The target is FliJ, a flagellar protein from a Syntrophomonadaceae bacterium. Its site is a mostly helical surface, met by the third and fourth helices of a 93-residue minibinder.

Target sequence: MNRFKFRLQTPYDLASWREKQAKQELREKQMVYDREEECLNEKLAGMRSLIDEERSLQGKNVSIDNMVMLKELQNLSKAVVQLQTEVVKQALTELEESRHELKEVSREKKSMEKLRERRYARYLYECQWREQSAIDEAAVTGFWRKHNGST

Starting binder: EKREKVREALDLLDEVLEAGDSRRAKRLKRKLEELRKVLDDDDDDEAGEAAMIAFMVDIMVELFEMIASEGGKGNKEIRSAFRSAIRILAEMI

A model of the two together, with the target as the first chain:
């Protein structure tokens, strides 16, 4: 009934938990980056739409007021693209940091896994050795009973 | 700060679109309501600000398309609210 006992089980569990947390963090940062990049593409498409609107108005008798409003809206749209570009850059930076963190914690977990494997292999070898010794002792005892048990 | 400026612009547009019953006006009202819920969420990180501004500008684009489709003779109240909202948003940026 002797079970294998890994003396570093708590550090091993901690390394496993850290890797799980880092994987979750990476998924979240990847989702954020993908969403923000898609949002940027939508804003760029919106800006192209405003440029097309301006072309559609060229050569027509449109009010100066409408052209001023369109130009101001184009300026706002450009500012939105600039702001969203910075958001995407920040999201990418955070994603890259999460990738690096996962790499580091995975390396740590792998080291603990290799140590655990070595200790388990040693434990199994020791169990084999004890079993063989018990077999050898039983054979010696049986020999003595056969030769000494009669008178 | 910037949340207050967006809210101010939103209030201007909400007021002038209240009476509209066109399909486009109703869609704009829904978008304004969605933005108001975001503003009330009280999240003030920088990414949240960029998203709020972007959302507001999208509303402004659709509103301009509505105004332009009327050939320059749109509702004076709507045009005035549009120009005031642009001024508020431009000052914020």
């Amino acid at each position: 009934m002797n079970r294998f006992k890994f003396r570093l089980q708590t550090p091993y569990d901690l390394a496993s938990w850290r890797e799980k947390q880092a994987k979750q963090e990476l998924r979240e940062k990847q989702m954020v980056y993908d969403r923000e990049e898609e949002c940027l593409n939508e804003k760029l498409a919106g800006m192209r739409s405003l440029i097309d609107e301006e072309r559609s108005l060229q050569g027509k008798n449109v009010s100066i007021d409408n052209m001023v409003m369109l130009k101001e809206l184009q300026n706002l749209s450009k500012a939105v693209v600039q702001l969203q570009t910075e958001v995407v850059k920040q999201a990418l930076t955070e994603l890259e940091e999460s990738r690096h963190e996962l790499k580091e914690v995975s390396r740590e977990k792998k080291s603990m896994e290799k140590l655990r494997e070595r200790r388990y292999a040693r434990y199994l070898y020791e169990c084999q050795w004890r079993e063989q010794s018990a077999i050898d002792e039983a054979a010696v005892t049986g020999f003595w009973r056969k030769h000494n048990g009669s008178t | 700060e910037k949340r207050e400026k967006v809210r101010e612009a939103l209030d201007l547009l909400d007021e002038v679109l209240e009476a509209g019953d066109s399909r486009r006006a109703k869609r704009l009202k829904r978008k304004l309501e969605e933005l108001r819920k975001v503003l009330d969420d009280d999240d003030d990180d920088e990414a949240g600000e960029a998203a709020m501004i972007a959302f507001m500008v999208d509303i402004m684009v659709e509103l301009f398309e509505m105004i332009a489709s009327e050939g320059g003779k749109g509702n004076k109240e709507i045009r005035s609210a549009f120009r005031s909202a642009i001024r508020i948003l431009a000052e914020m940026i």

All structures and binding outcomes here are predictions, with no measurements behind them. Substitutions are always in the binder, and each mutant is compared with the current lead, initially the starting design.

If the binder carried A to F at position 54 and D to W at position 58, would its predicted binding get stronger?

Prediction: No, it would weaken. F54 keeps alanine's contact with target K43 and adds V80 and L83, while W58 only grazes target E42. Binder R79 loses its salt bridge to target D65, though binder R83 gains one to E72. Extra contact need not mean better fit.

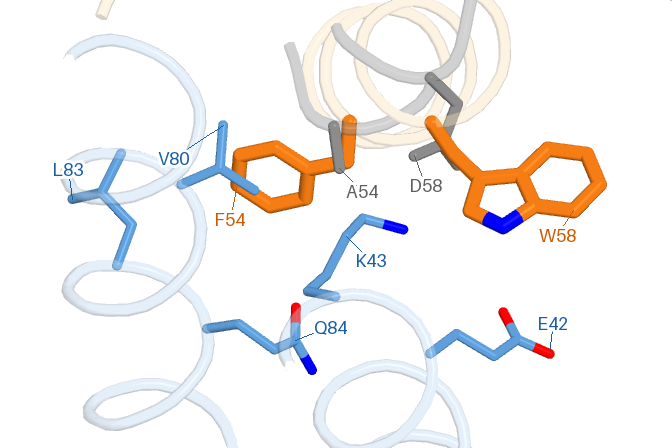
Positions 54 (A to F) and 58 (D to W) near target K43, V80 and L83, with old side chains gray, new ones orange and target residues blue. In every panel, a dashed line is a polar contact in that particular model; a bond that most other predictions lack is treated as absent in the text.

Is predicted binding impaired by V to I at position 57, D to Q at position 58 and F to S at position 82?

Prediction: Yes, severely, and no reliable pose remains. V57 rests against target V80 and F82 against target M69, while D58 has no steady partner. Serine plausibly leaves M69 uncovered, but the substitutions cannot be separated.

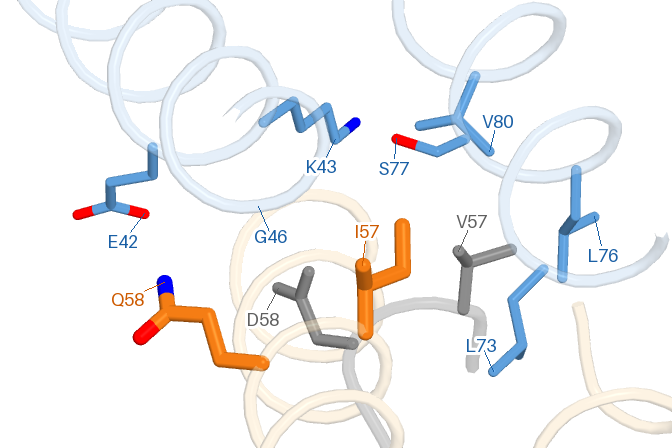
V to I at position 57 and D to Q at position 58, near target K43 and V80.

How would A to L at position 54 and L to Y at position 89 change modelled engagement with the target?

Prediction: It weakens greatly, leaving the placement uncertain. A54 sits against target K43 and L89 against target L76. Since the larger phenylalanine still docks at position 54, tyrosine fitting poorly beside L76 is a reasonable suspicion.

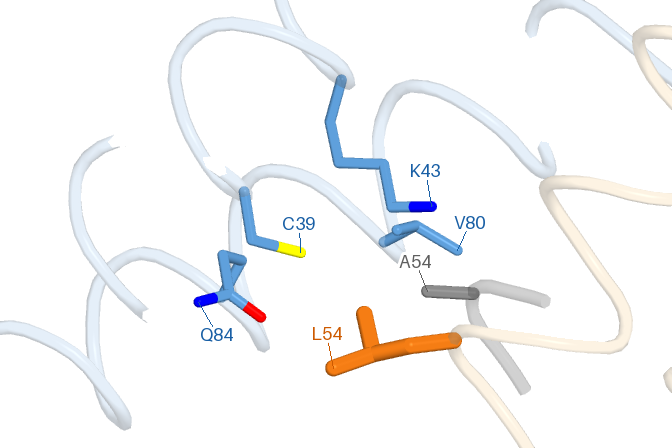
A to L at position 54, near target K43 and V80.

Do A to S at position 50 and R to V at position 83 push predicted affinity up or down?

Prediction: Far down, with no trustworthy pose. Binder A50 only brushes target V87, but binder R83 pairs with target D65 and lies against M69. Valine has neither the charge nor the reach, which may explain the loss.

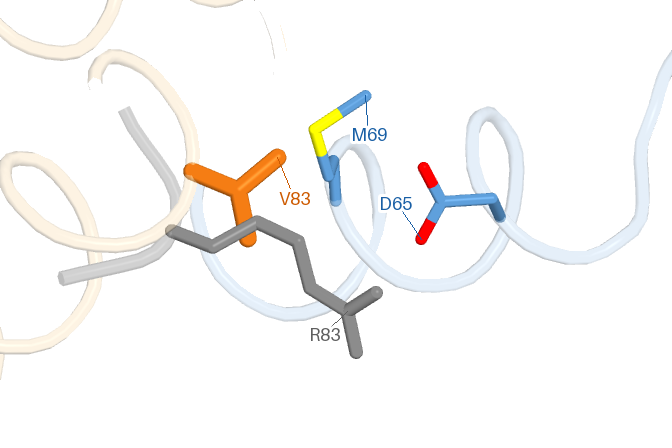
R to V at position 83, overlaid on the lead's pose near target D65 and M69.

What do F to E at position 64 and F to M at position 82 do to the modelled interaction?

Prediction: They loosen it drastically, and docking becomes uncertain. F64 nestles among target E53, M69, L70 and L73, and F82 also covers M69. Glutamate would bring a negative charge into a greasy patch beside another acid, a likely penalty.

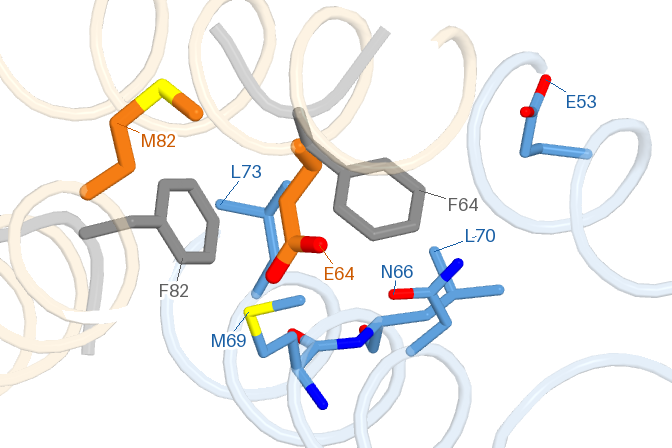
F to E at position 64 and F to M at position 82, overlaid on the lead's pose near target E53, M69 and L73.

With D to Y at position 58 and G to H at position 72, would predicted binding strengthen?

Prediction: No, it would weaken. Position 58 still lacks a steady partner, and the loop at 72 loses its light touch on target N66. Binder R79 drops its hydrogen bond to N66, and binder R83 trades target D65 for E72. These shifts may outweigh modest new packing elsewhere.

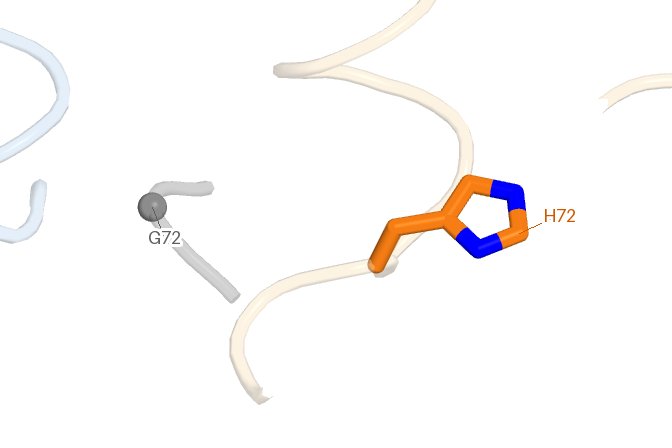
G to H at position 72, with the old binder overlaid on the new pose.

Do F to S at position 64 and L to Y at position 89 impair predicted binding?

Prediction: Yes, badly, with no dependable pose. Serine is too small to replace the ring against target M69, L70 and L73. Tyrosine again displaces the leucine touching target L76, so either could be responsible.

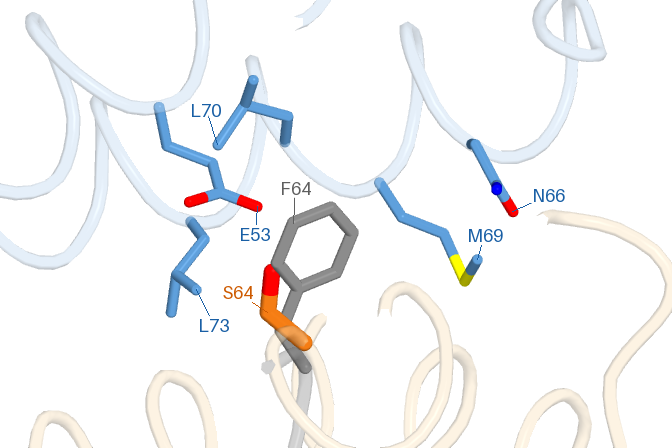
F to S at position 64, overlaid on the lead's pose near target M69, L70 and L73.

How would A to K at position 50 and V to I at position 61 alter modelled engagement?

Prediction: They strengthen it, and this mutant becomes the current lead. I61 retains valine's contacts with target L50 and L73 and also reaches G46, where the absent side chain presumably leaves room. K50 finds no steady partner. Binder F82 adds target L73 and binder R83 bridges to E72, so the credit is uncertain.

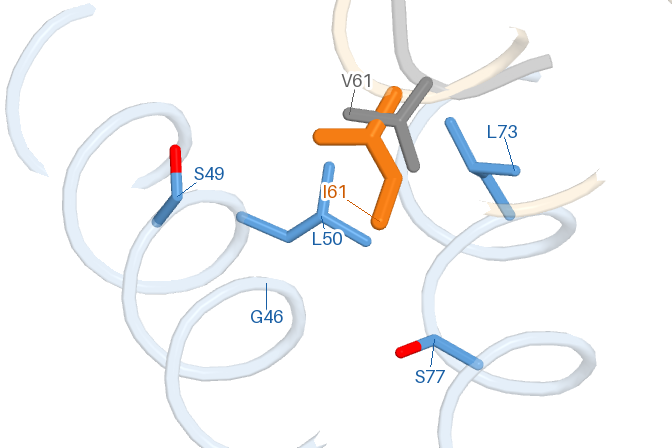
V to I at position 61, near target G46, L50 and L73.

Which way does predicted affinity move with F to H at position 64, E to S at position 65 and F to I at position 82?

Prediction: Down. H64 keeps most of the ring's contacts and hydrogen-bonds to target E53, but loses L57. S65 removes a like-charge pairing with E53 along with a hydrogen bond to target S49. I82 holds target M69 but loses L73. Thinner hydrophobic coverage may be the cost.

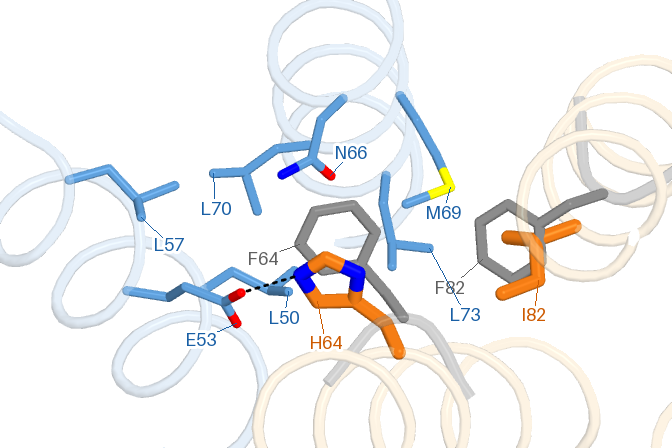
F to H at position 64 and F to I at position 82, near target E53, M69 and L73.

What happens to the modelled interaction with D to M at position 58, G to A at position 72 and I to M at position 93?

Prediction: It tightens, and all three carry forward. M58 still lies against target K43, giving up the salt bridge aspartate makes in the current lead. A72 has no steady contact. Where I93 touches target A79 and L83, M93 spans L76, A79 and V80, suggesting that a flexible hydrophobic chain suits this patch.

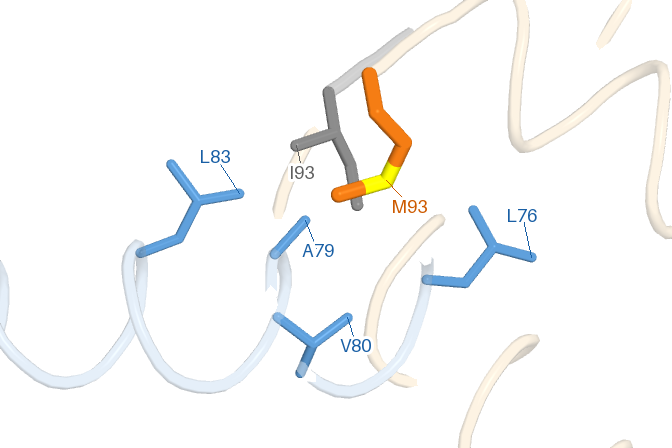
I to M at position 93, near target L76, A79, V80 and L83.

If the binder carried V to I at position 57 and F to L at position 64, would predicted binding improve?

Prediction: No, it would fall sharply, leaving no credible pose. V57 fits against target L76 and V80, and F64 covers target M69, L70 and L73. Both replacements are hydrophobic, so shape probably matters: isoleucine may crowd, or leucine underfill.

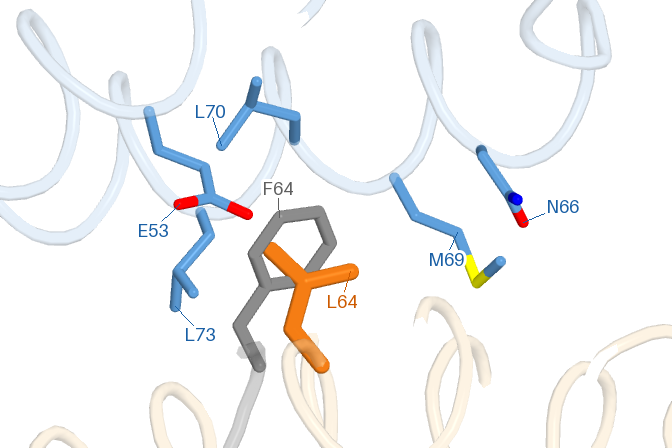
F to L at position 64, near target M69, L70 and L73.

Is predicted binding impaired by F to A at position 64 and R to F at position 83?

Prediction: Yes, heavily, and the placement is unresolved. Alanine removes the ring from the patch around target L73. Phenylalanine might cover target V68 and M69 as arginine does, but cannot pair with D65.

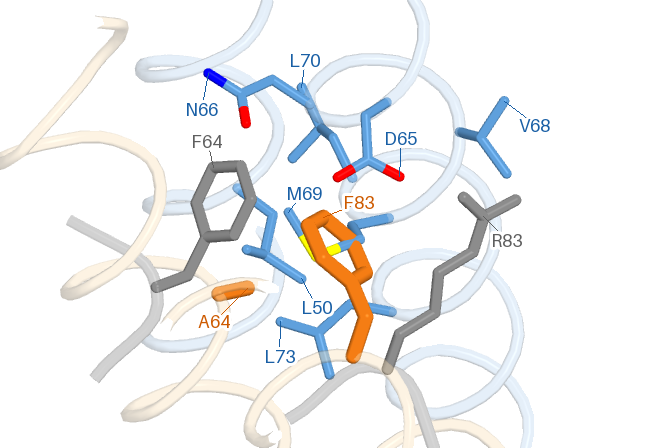
F to A at position 64 and R to F at position 83, overlaid on the lead's pose near target D65, M69 and L73.

How would G to A at position 71, R to E at position 79 and L to I at position 89 change modelled engagement?

Prediction: It weakens greatly, with no convincing pose. G71 and R79 only skim target N66 and M69 respectively, while L89 contacts target L76. Glutamate could repel nearby target D65, and alanine could strain the loop, but the contacts single out no cause.

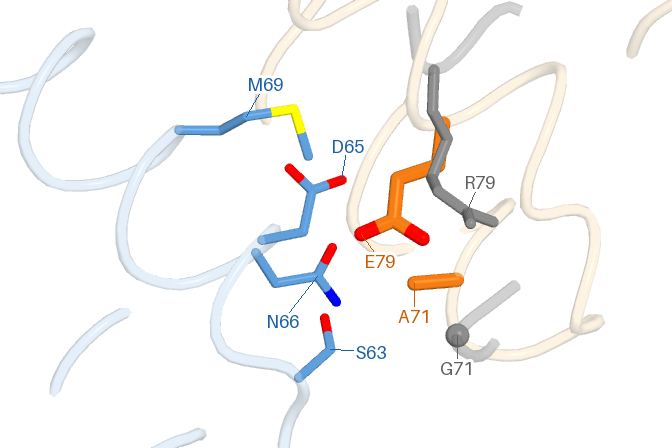
G to A at position 71 and R to E at position 79, overlaid on the lead's pose near target D65 and N66.

Do F to H at position 64 and R to L at position 87 move predicted affinity up or down?

Prediction: Down. Neither residue at position 87 steadily contacts the target. H64 again hydrogen-bonds to target E53, this time losing M69. A polar ring apparently preserves the pose but suits this patch less well.

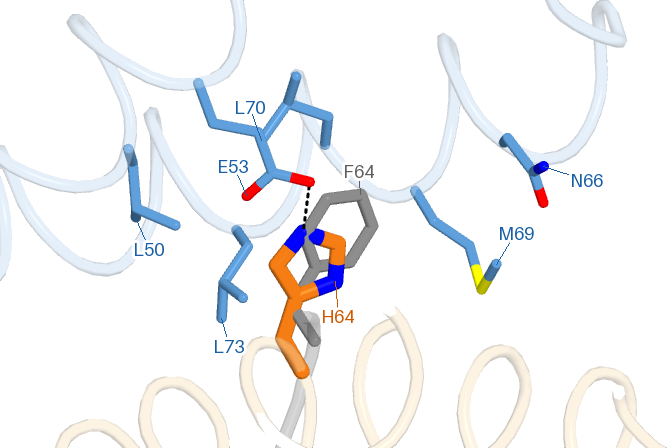
F to H at position 64, near target E53, M69 and L73.

What do R to E at position 79 and M to T at position 93 do to the modelled interaction?

Prediction: They loosen it. E79 settles against target M69, which arginine only skims, but brings its negative charge close to target D65. Short, polar T93 just grazes target L76 and abandons A79 and V80. Both plausibly contribute.

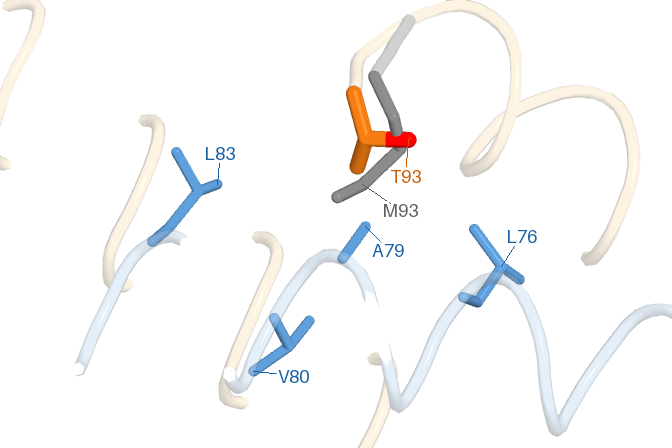
M to T at position 93, near target L76, A79 and V80.

With F to E at position 55 and R to K at position 83, would predicted binding get stronger?

Prediction: Yes, and this mutant becomes the current lead. F55 has no steady partner, whereas E55 forms a salt bridge with target K43. Binder K83 preserves the bridge to target D65 and the contact with M69, though not V68. The new charge pair may outweigh binder L89 slipping off target L76.

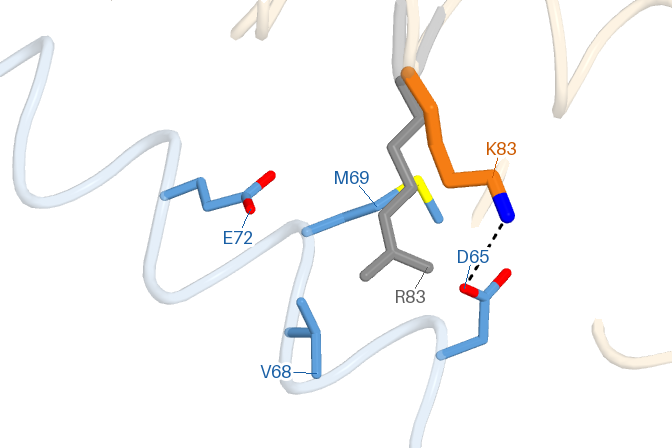
R to K at position 83, near target D65, V68 and M69.

This mutant is the best overall, predicted to bind far better than the start, with a confidently modelled interface. It carries K50, E55, M58, I61, A72, K83 and M93.

Final binder: EKREKVREALDLLDEVLEAGDSRRAKRLKRKLEELRKVLDDDDDDEAGEKAMIAEMVMIMIELFEMIASEGAKGNKEIRSAFKSAIRILAEMM

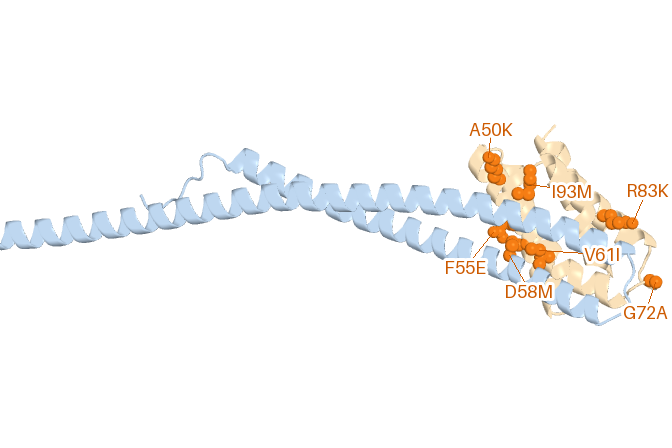
The final complex, with the target pale blue, the binder pale orange and substituted side chains as orange spheres.

The predictions favor a hydrophobic core with complementary charges at its edges, although no substitution is tested alone. Binder F64 and F82 cover the patch around target M69 and L73, supported by I86. Isoleucine at position 61 meets target G46 and L50, while binder A54, V57 and M93 share the surface around target V80. Target D65 favors positive side chains at binder positions 79 and 83, and target K43 suits glutamate at 55 with methionine at 58.

The predictions argue against replacing either core phenylalanine, enlarging positions 54 or 57, changing L89, or putting aromatics at 58. They also disfavor an acid at position 79, an uncharged residue at 83, and a short polar side chain at 93.